The target is UPF0305 protein Mpal_0722, from Methanomicrobiales: MNGSDLLLRIQSDLEEISGYTSRIAVEIPLRSEEPSTIISRLAVYNYQTYLEIRSLSGIAPDFEIDEKRLGQMYSVLAHYLDRYAPGNEDLHCYVTAISIYLTFIAHKPLHPPGSFSEEIQIVRRGSLYYCSGRRKFIRDNPSLCRFCVCQPA

The starting binder is a nanobody: QVQLQESGGGLVQAGGSLRLSCAASGRTFKIQAMGWFRQAPGKEREFVATIRLFDPDTYYTDSVKGRFTISRDNAKNTVYLQMNSLKPDDTAVYYCAASRSWGGNLRLESNYNYWGQGTQVTVSS

Modelled complex:
């Protein structure tokens, strides 16, 4: 499949949770004024990414997607979200769509660049991103770090 | 929830062809594989063919190899079963099925989480 096929799938997935995303559209702008917590910073980053996805016409650069890696990421995301956010199917869909977009289409980190947390600092140098937390958190089971575009810092 | 809608069934002469379609709708983001099972009158439902939606490996029961081809359109969440050189023994209700499992034996009915209503295929001699 190519980038446009994947983007259409992501946009379709997000349409299935329109009630959830409508609630987020009200809640997140209020938080972005004072994003003091790790959860709030991630929520703002994900919402900004959601708006980016919504702004696209469904046509992305015509490049091939590594479908084996894509399927592996979907599987690890399912296990990750079942462990850390059990029972929240709307959140599962939302985070999955955003994470797949960041990795395979946008080529951006799964966490916001800058000082995300005490253990996760993400610095951009040229076209590459470097994450201080990668060496530690890649060892978690499950972990999304092996799919994140960031290099070890 | 996931809904599966089959189409393309019908009556055909032996040696003829049919193309079945199955469209998935709803919360399809966790589906990893889609495929077809069939149930002939008086028989147990049996595996026919399946495809992984990502890294698309295909699996066929022996009696359909070389005659049936499964394919996918991930942008439309749709799989197709092209059935050529049809035989009266292919007469059955064909069910679309979807699995959330990346691994496991995709020939086993128990690994499929979602099922369509079925479409009748009748091959006359």
């Amino acid at each position: 499949m190519n980038g446009s096929d994947l983007l259409l799938r992501i946009q379709s997935d997000l349409e299935e949770i329109s009630g959830y995303t409508s609630r987020i559209a009200v809640e997140i702008p209020l938080r972005s004024e004072e994003p003091s917590t790790i959860i709030s910073r991630l929520a703002v980053y994900n919402y900004q990414t959601y708006l980016e996805i919504r702004s696209l016409s469904g046509i992305a650069p015509d490049f091939e997607i590594d479908e084996k890696r894509l399927g592996q990421m979907y599987s690890v995301l399912a296990h990750y979200l079942d462990r850390y956010a059990p029972g929240n199917e709307d959140l599962h869909c939302y985070v999955t769509a955003i994470s797949i977009y960041l990795t395979f289409i946008a080529h951006k980190p799964l966490h916001p660049p800058g000082s995300f947390s005490e253990e996760i600092q993400i610095v951009r140098r040229g076209s590459l991103y470097y994450c201080s937390g990668r060496r530690k958190f890649i060892r978690d089971n499950p972990s999304l770090c092996r799919f994140c575009v960031c290099q070890p810092a | 929830q996931v809904q599966l809608q089959e189409s393309g069934g019908g009556l055909v002469q032996a040696g003829g062809s049919l193309r079945l379609s199955c469209a998935a709708s709803g919360r399809t983001f966790k589906i990893q594989a889609m495929g077809w099972f069939r149930q002939a009158p008086g028989k147990e439902r049996e595996f026919v063919a399946t495809i992984r939606l990502f890294d698309p490996d295909t699996y066929y029961t022996d009696s359909v190899k070389g005659r049936f081809t499964i394919s996918r359109d991930n942008a439309k969440n749709t799989v197709y079963l092209q059935m050529n050189s049809l035989k009266p023994d292919d007469t059955a209700v064909y069910y679309c099925a979807a699995s959330r499992s990346w691994g496991g034996n995709l020939r086993l009915e128990s690994n499929y989480n979602y099922w369509g209503q079925g479409t009748q295929v009748t091959v006359s001699s």

The site is mostly helical, with target residues L70, G71, Y74 and C93 offering surface to pack against amid the acidic E16, E67, D82, E89 and D90. At the outset, the binder's CDR1 lies along target E89 to T96, CDR2 covers E67 to Y74, and CDR3 reaches G71 and S75. Numbering is sequential along each chain and follows no antibody scheme. Nothing here is measured in a lab: structures and outcomes are all computed predictions.

The first design changes G to S at position 26, in CDR1, and gives a predicted gain. Either residue only grazes target E16, but the backbone of binder R27 now hydrogen bonds to that glutamate. Binder Q32 and W102 also pick up target Y74 and K68, respectively, while binder K30 lets go of target D82 and H92. Serine may steady a loop that glycine leaves flexible. This becomes the parent, the running best on which further mutations are made.

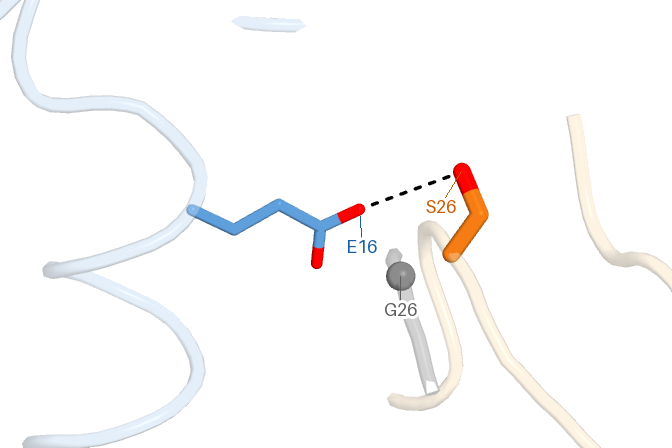
G to S at position 26 beside target E16, with the old side chain gray, the new one orange and target residues blue. These views use one predicted model apiece and draw its polar contacts as dashes; only those that persist from model to model count as bonds in the text.

D to G at position 55, in CDR2, is predicted to weaken binding. The backbone hydrogen bond to target E67 survives, but the aspartate's packing against target E67 and K68 goes, as does the hydrogen bond from binder N77 to target R9. In this version of the loop, nothing seems to make up the difference, and the parent stays.

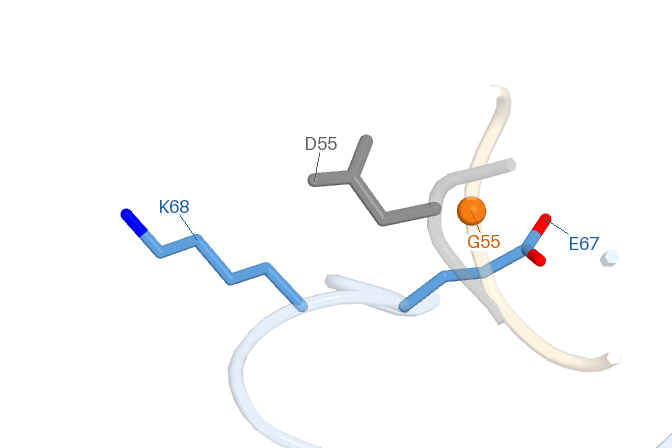
D to G at position 55, with target E67 and K68.

R to F at position 100, in CDR3, brings a large predicted loss. The arginine forms a salt bridge with target D82, whereas the uncharged ring finds no lasting partner, and binder Q32 slips off target Y74. Losing the charge pair is the likely cost.

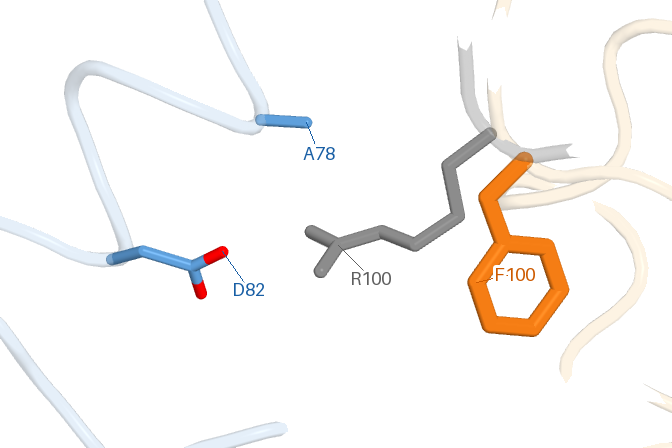
R to F at position 100, near target A78 and D82.

The next design combines S to G at position 26, I to V at position 31 and D to G at position 55, and comes out behind in the prediction. Binder K30 recovers its earlier partners, but the links from binder R27 to target E16 and from binder Q32 to target Y74 disappear. Position 55 again gives up its packing, while position 31 makes no stable contact either way. The setback fits the earlier single mutations at 26 and 55, though the valine's share is unknown.

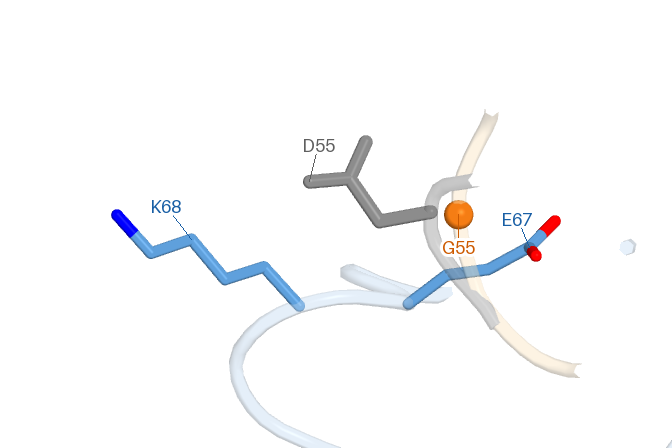
D to G at position 55 in the combined design, with target E67 and K68.

For K to R at position 30, R to Y at position 100 and L to S at position 108 together, the predicted effect is negative. Position 30 trades a salt bridge with target E89 for a hydrogen bond to target H92. The tyrosine merely brushes target S75 in place of the bridge to D82, and position 108 stays out of the interface. Giving up charge pairs on this acidic surface plausibly accounts for the result.

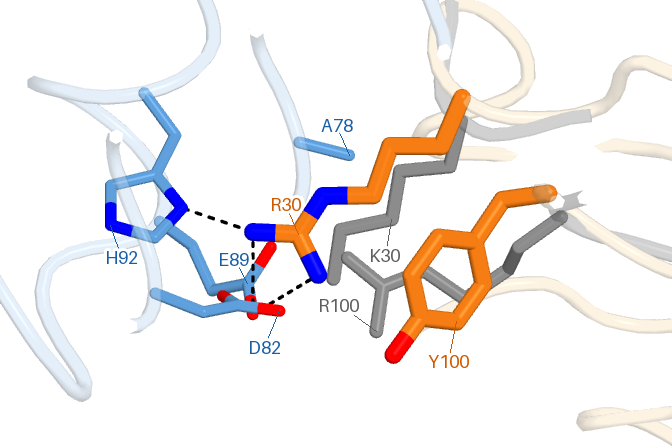
K to R at position 30 and R to Y at position 100, with target A78, D82, E89 and H92.

F to R at position 29, in CDR1, is expected to reduce affinity sharply. In the parent, the ring rests on target H92, C93 and T96; with arginine, the binder can no longer be placed reliably. A flexible, charged side chain is probably a poor substitute for a flat, nonpolar one here, even with acidic residues nearby.

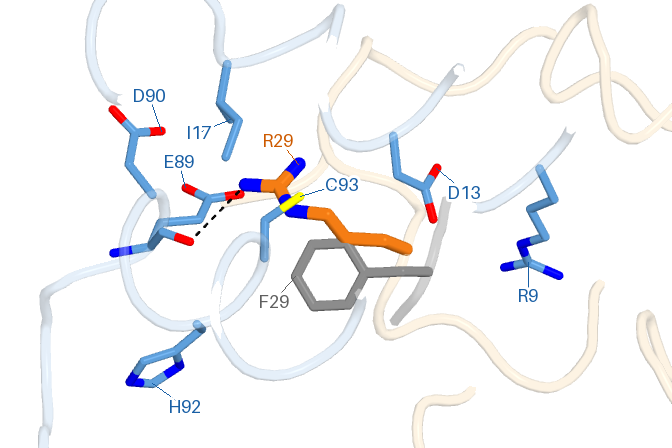
F to R at position 29, with target residues including E89, D90, H92 and C93.

P to L at position 56, in CDR2, falls far behind in the prediction. The proline has only a glancing contact with target E67, yet the leucine variant has no dependable binding mode. Contacts do not explain this; the bulkier side chain may fit the turn badly.

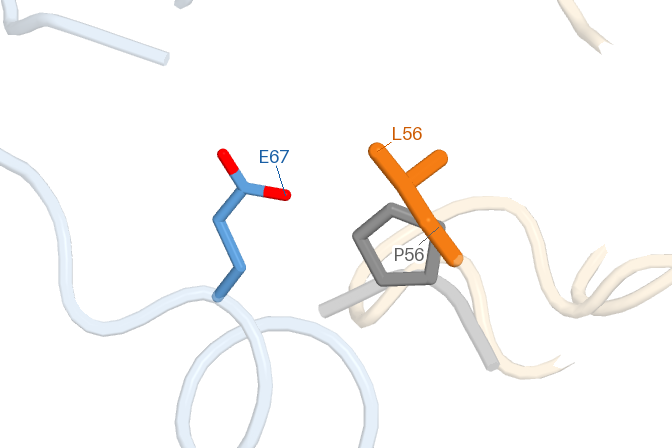
P to L at position 56, beside target E67.

Combining S to G at position 26, D to G at position 57 and R to Q at position 100 produces a large predicted loss. The complex becomes too uncertain to read new contacts from. Binder D57 has no regular partner to lose, but the design removes both the helpful serine and the charge that pairs with target D82, and either could contribute.

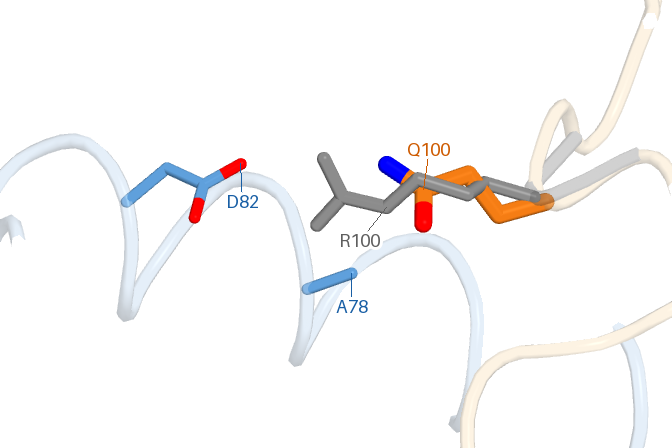
R to Q at position 100, overlaid on the parent's pose near target A78 and D82.

A design with Q to F at position 32, L to N at position 53 and W to T at position 102 is predicted to weaken binding greatly. In the parent, Q32 meets target Y74, L53 skims target E67, and W102 covers target K68, G71 and Q72. The variant has no trustworthy placement. Threonine can hardly replace the tryptophan's broad face, but the three effects cannot be separated.

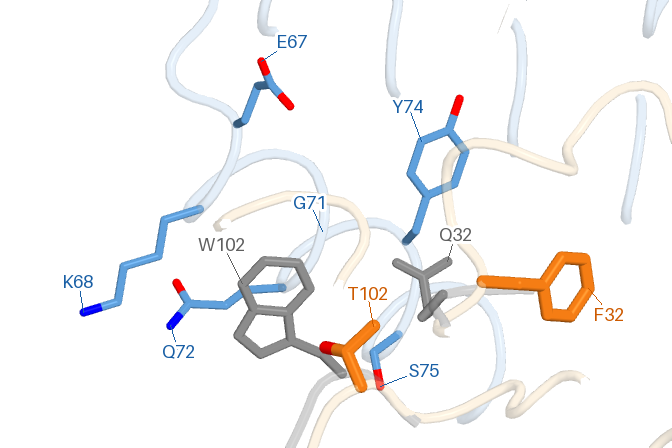
W to T at position 102 and Q to F at position 32, overlaid on the parent's pose with target E67, K68, G71, Q72, Y74 and S75.

Q to L at position 32, in CDR1, is expected to enhance affinity. Leucine keeps the contact with target Y74 and extends it to S75, with no other change in contacts. A nonpolar branch probably suits the tyrosine ring better than a polar amide does. The parent now carries S26 and L32.

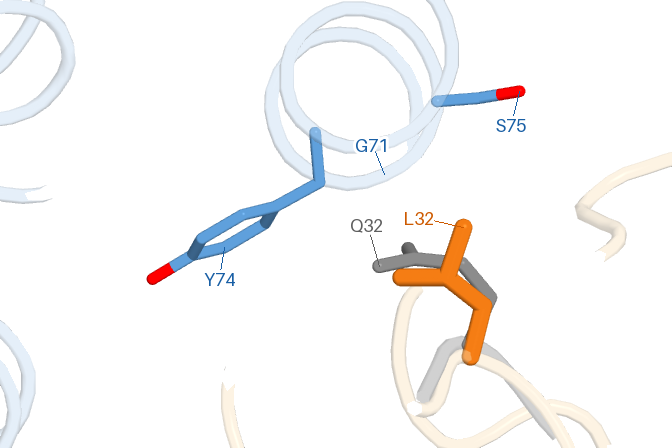
Q to L at position 32, with target G71, Y74 and S75.

With F to I at position 29, L to F at position 53 and F to I at position 54, the predicted effect is strongly negative. Position 29 leaves target H92, C93 and T96 for E89, and position 53 loses its faint touch on target E67. Position 54 keeps target E67, L70 and G71 but no longer reaches M1 or Y74. The salt bridges from binder K30 to target E89 and from binder R72 to target E67 also break, suggesting that the interface shifts as a whole.

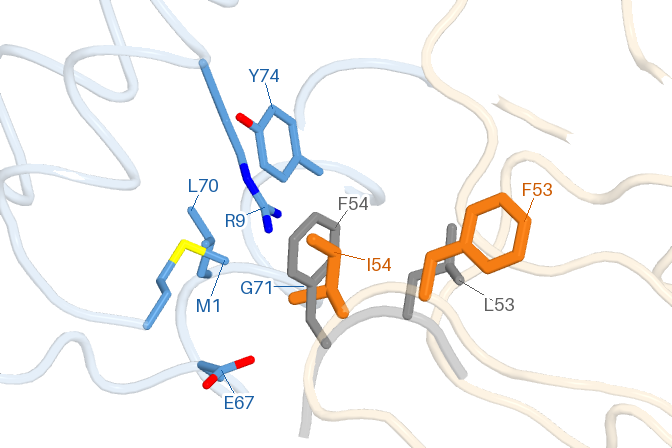
F to I at position 54 and L to F at position 53, with target M1, R9, E67, L70, G71 and Y74.

On its own, F to V at position 29 gives a large predicted loss. Valine holds none of the ring's contacts with target H92, C93 and T96. CDR1 rearranges, with binder T28 moving onto target E89 and C93 and binder K30 switching from target E89 to D13. Being hydrophobic is apparently not enough here without the ring's size and shape.

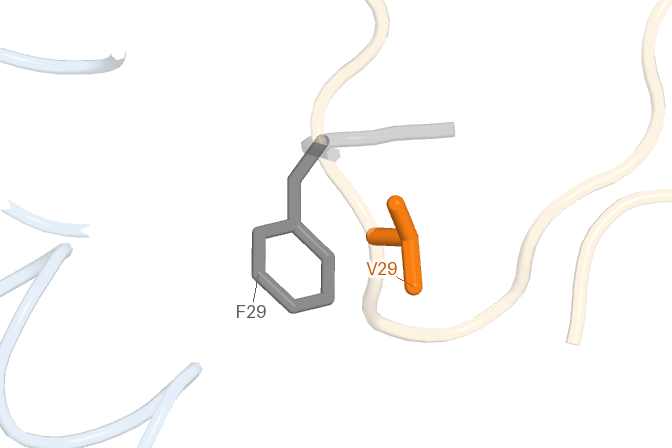
F to V at position 29, with the parent overlaid on the new pose and no target residue close enough to draw.

F to R at position 54, in CDR2, comes out far behind in the prediction. The phenylalanine sits among target M1, E67, L70, G71 and Y74, and the arginine variant finds no convincing pose. Target G71, lacking a side chain, probably leaves a hollow that a ring fills well and where a charge is costly to bury.

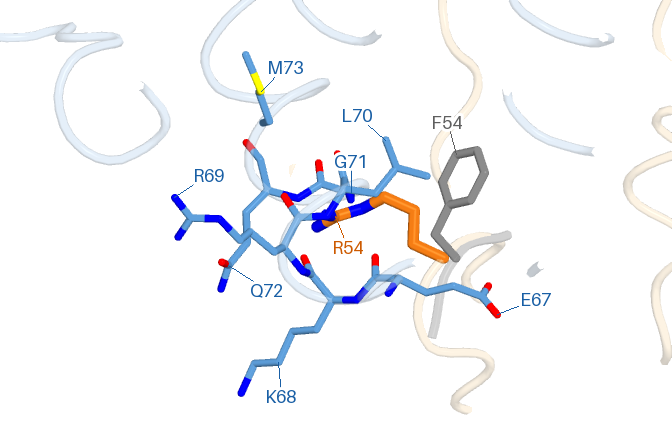
F to R at position 54, overlaid on the parent's pose along target E67 to M73.

Together, D to G at position 55, P to G at position 56 and G to D at position 103 are predicted to strengthen binding. Binder G55 keeps the backbone hydrogen bond to target E67, neither G56 nor D103 holds a target contact, and binder F54 now also reaches target R9. Two glycines may let CDR2 seat that ring better. Since the mutation at 55 is unfavorable alone in an earlier parent, context seems to matter, and no single change can take the credit. All three pass into the new parent.

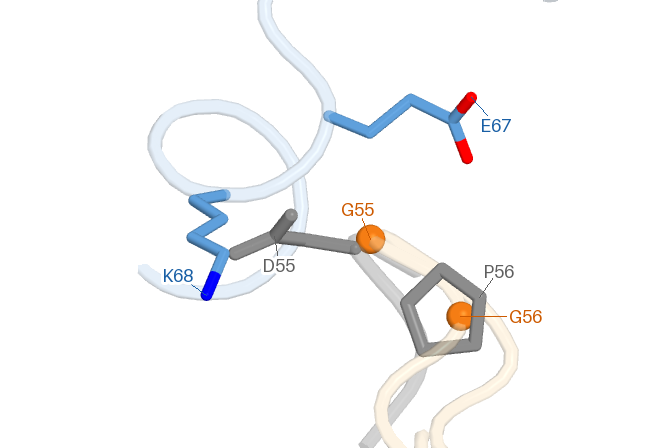
D to G at position 55 and P to G at position 56, with target E67 and K68.

W to Y at position 102, in CDR3, leaves predicted binding essentially unchanged. Tyrosine lies against the same target residues, K68, G71 and Q72, and binder S26 gains a hydrogen bond to target E16. Either aromatic face seems adequate, and the parent keeps its tryptophan.

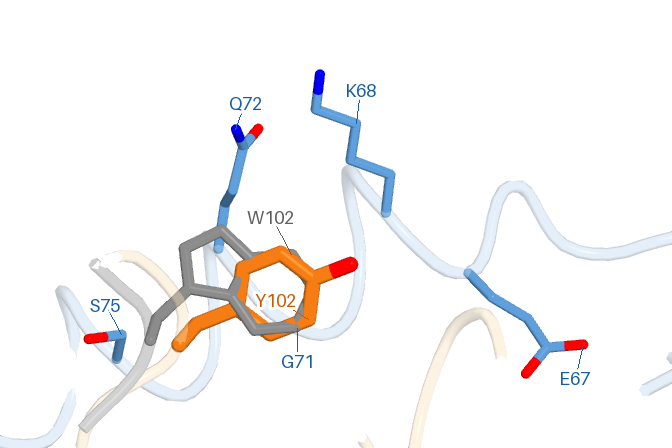
W to Y at position 102, with target E67, K68, G71, Q72 and S75.

G to K at position 55 is expected to reduce affinity. Lysine forms no salt bridge with target E67 and loses glycine's backbone hydrogen bond to it, while binder F54 comes away from target M1. The turn may need a backbone shape that lysine adopts less readily, or nearby target K68 may repel it.

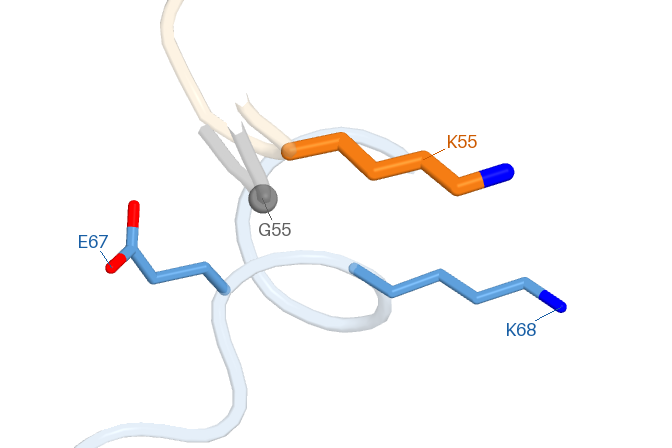
G to K at position 55, with target E67 and K68.

F to I at position 54, made alone, has a strongly negative predicted effect. Isoleucine retains target E67, L70 and Y74 but misses M1, R9 and G71. Binder R27, R72 and N77 also lose their polar links to target E16, E67 and R9, respectively. The ring seems to set the position of the surrounding interface as well as filling its own site.

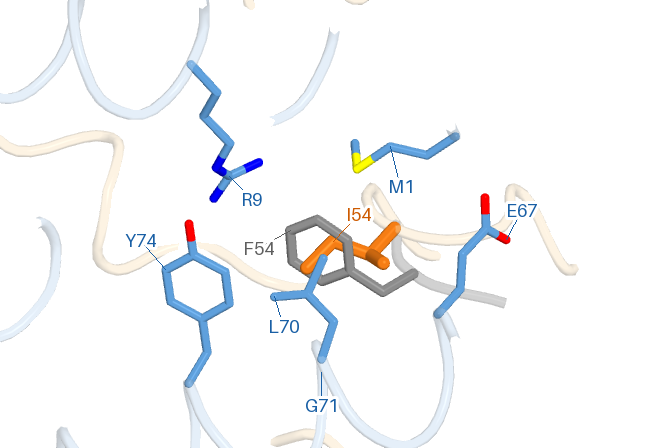
F to I at position 54, with target M1, R9, E67, L70, G71 and Y74.

The best design carries S26, L32, G55, G56 and D103. It comes out far ahead of the starting nanobody in the prediction, with a confidently modelled interface.

Its sequence is: QVQLQESGGGLVQAGGSLRLSCAASSRTFKILAMGWFRQAPGKEREFVATIRLFGGDTYYTDSVKGRFTISRDNAKNTVYLQMNSLKPDDTAVYYCAASRSWDGNLRLESNYNYWGQGTQVTVSS

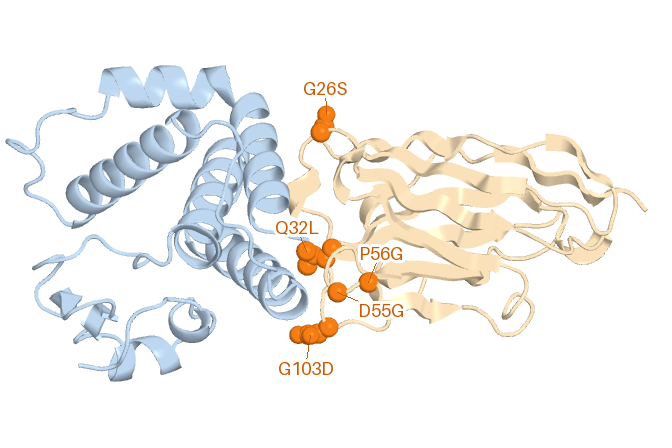
The final complex, with the target pale blue, the binder pale orange and the side chains that differ from the start as orange spheres.

Against this target, the predictions favor a binder built around two phenylalanines: F29 on target H92, C93 and T96, and F54 among target M1, R9, E67, L70, G71 and Y74. Beside them, they favor leucine at 32 against target Y74 and S75, and tryptophan or tyrosine at 102 over target K68, G71 and Q72. Positive side chains meet the acidic surroundings, with binder R27, K30, R72 and R100 pairing with target D90, E89, E67 and D82, respectively, though only R100 is tested alone.

In the loops, the predictions prefer serine to glycine at 26, and a CDR2 turn that keeps the backbone of 55 bonded to target E67, best seen with G55 and G56 in the company of D103. They argue against arginine or smaller branched residues at 29 and 54, removing the charge at 100, lysine at 55 and leucine at 56.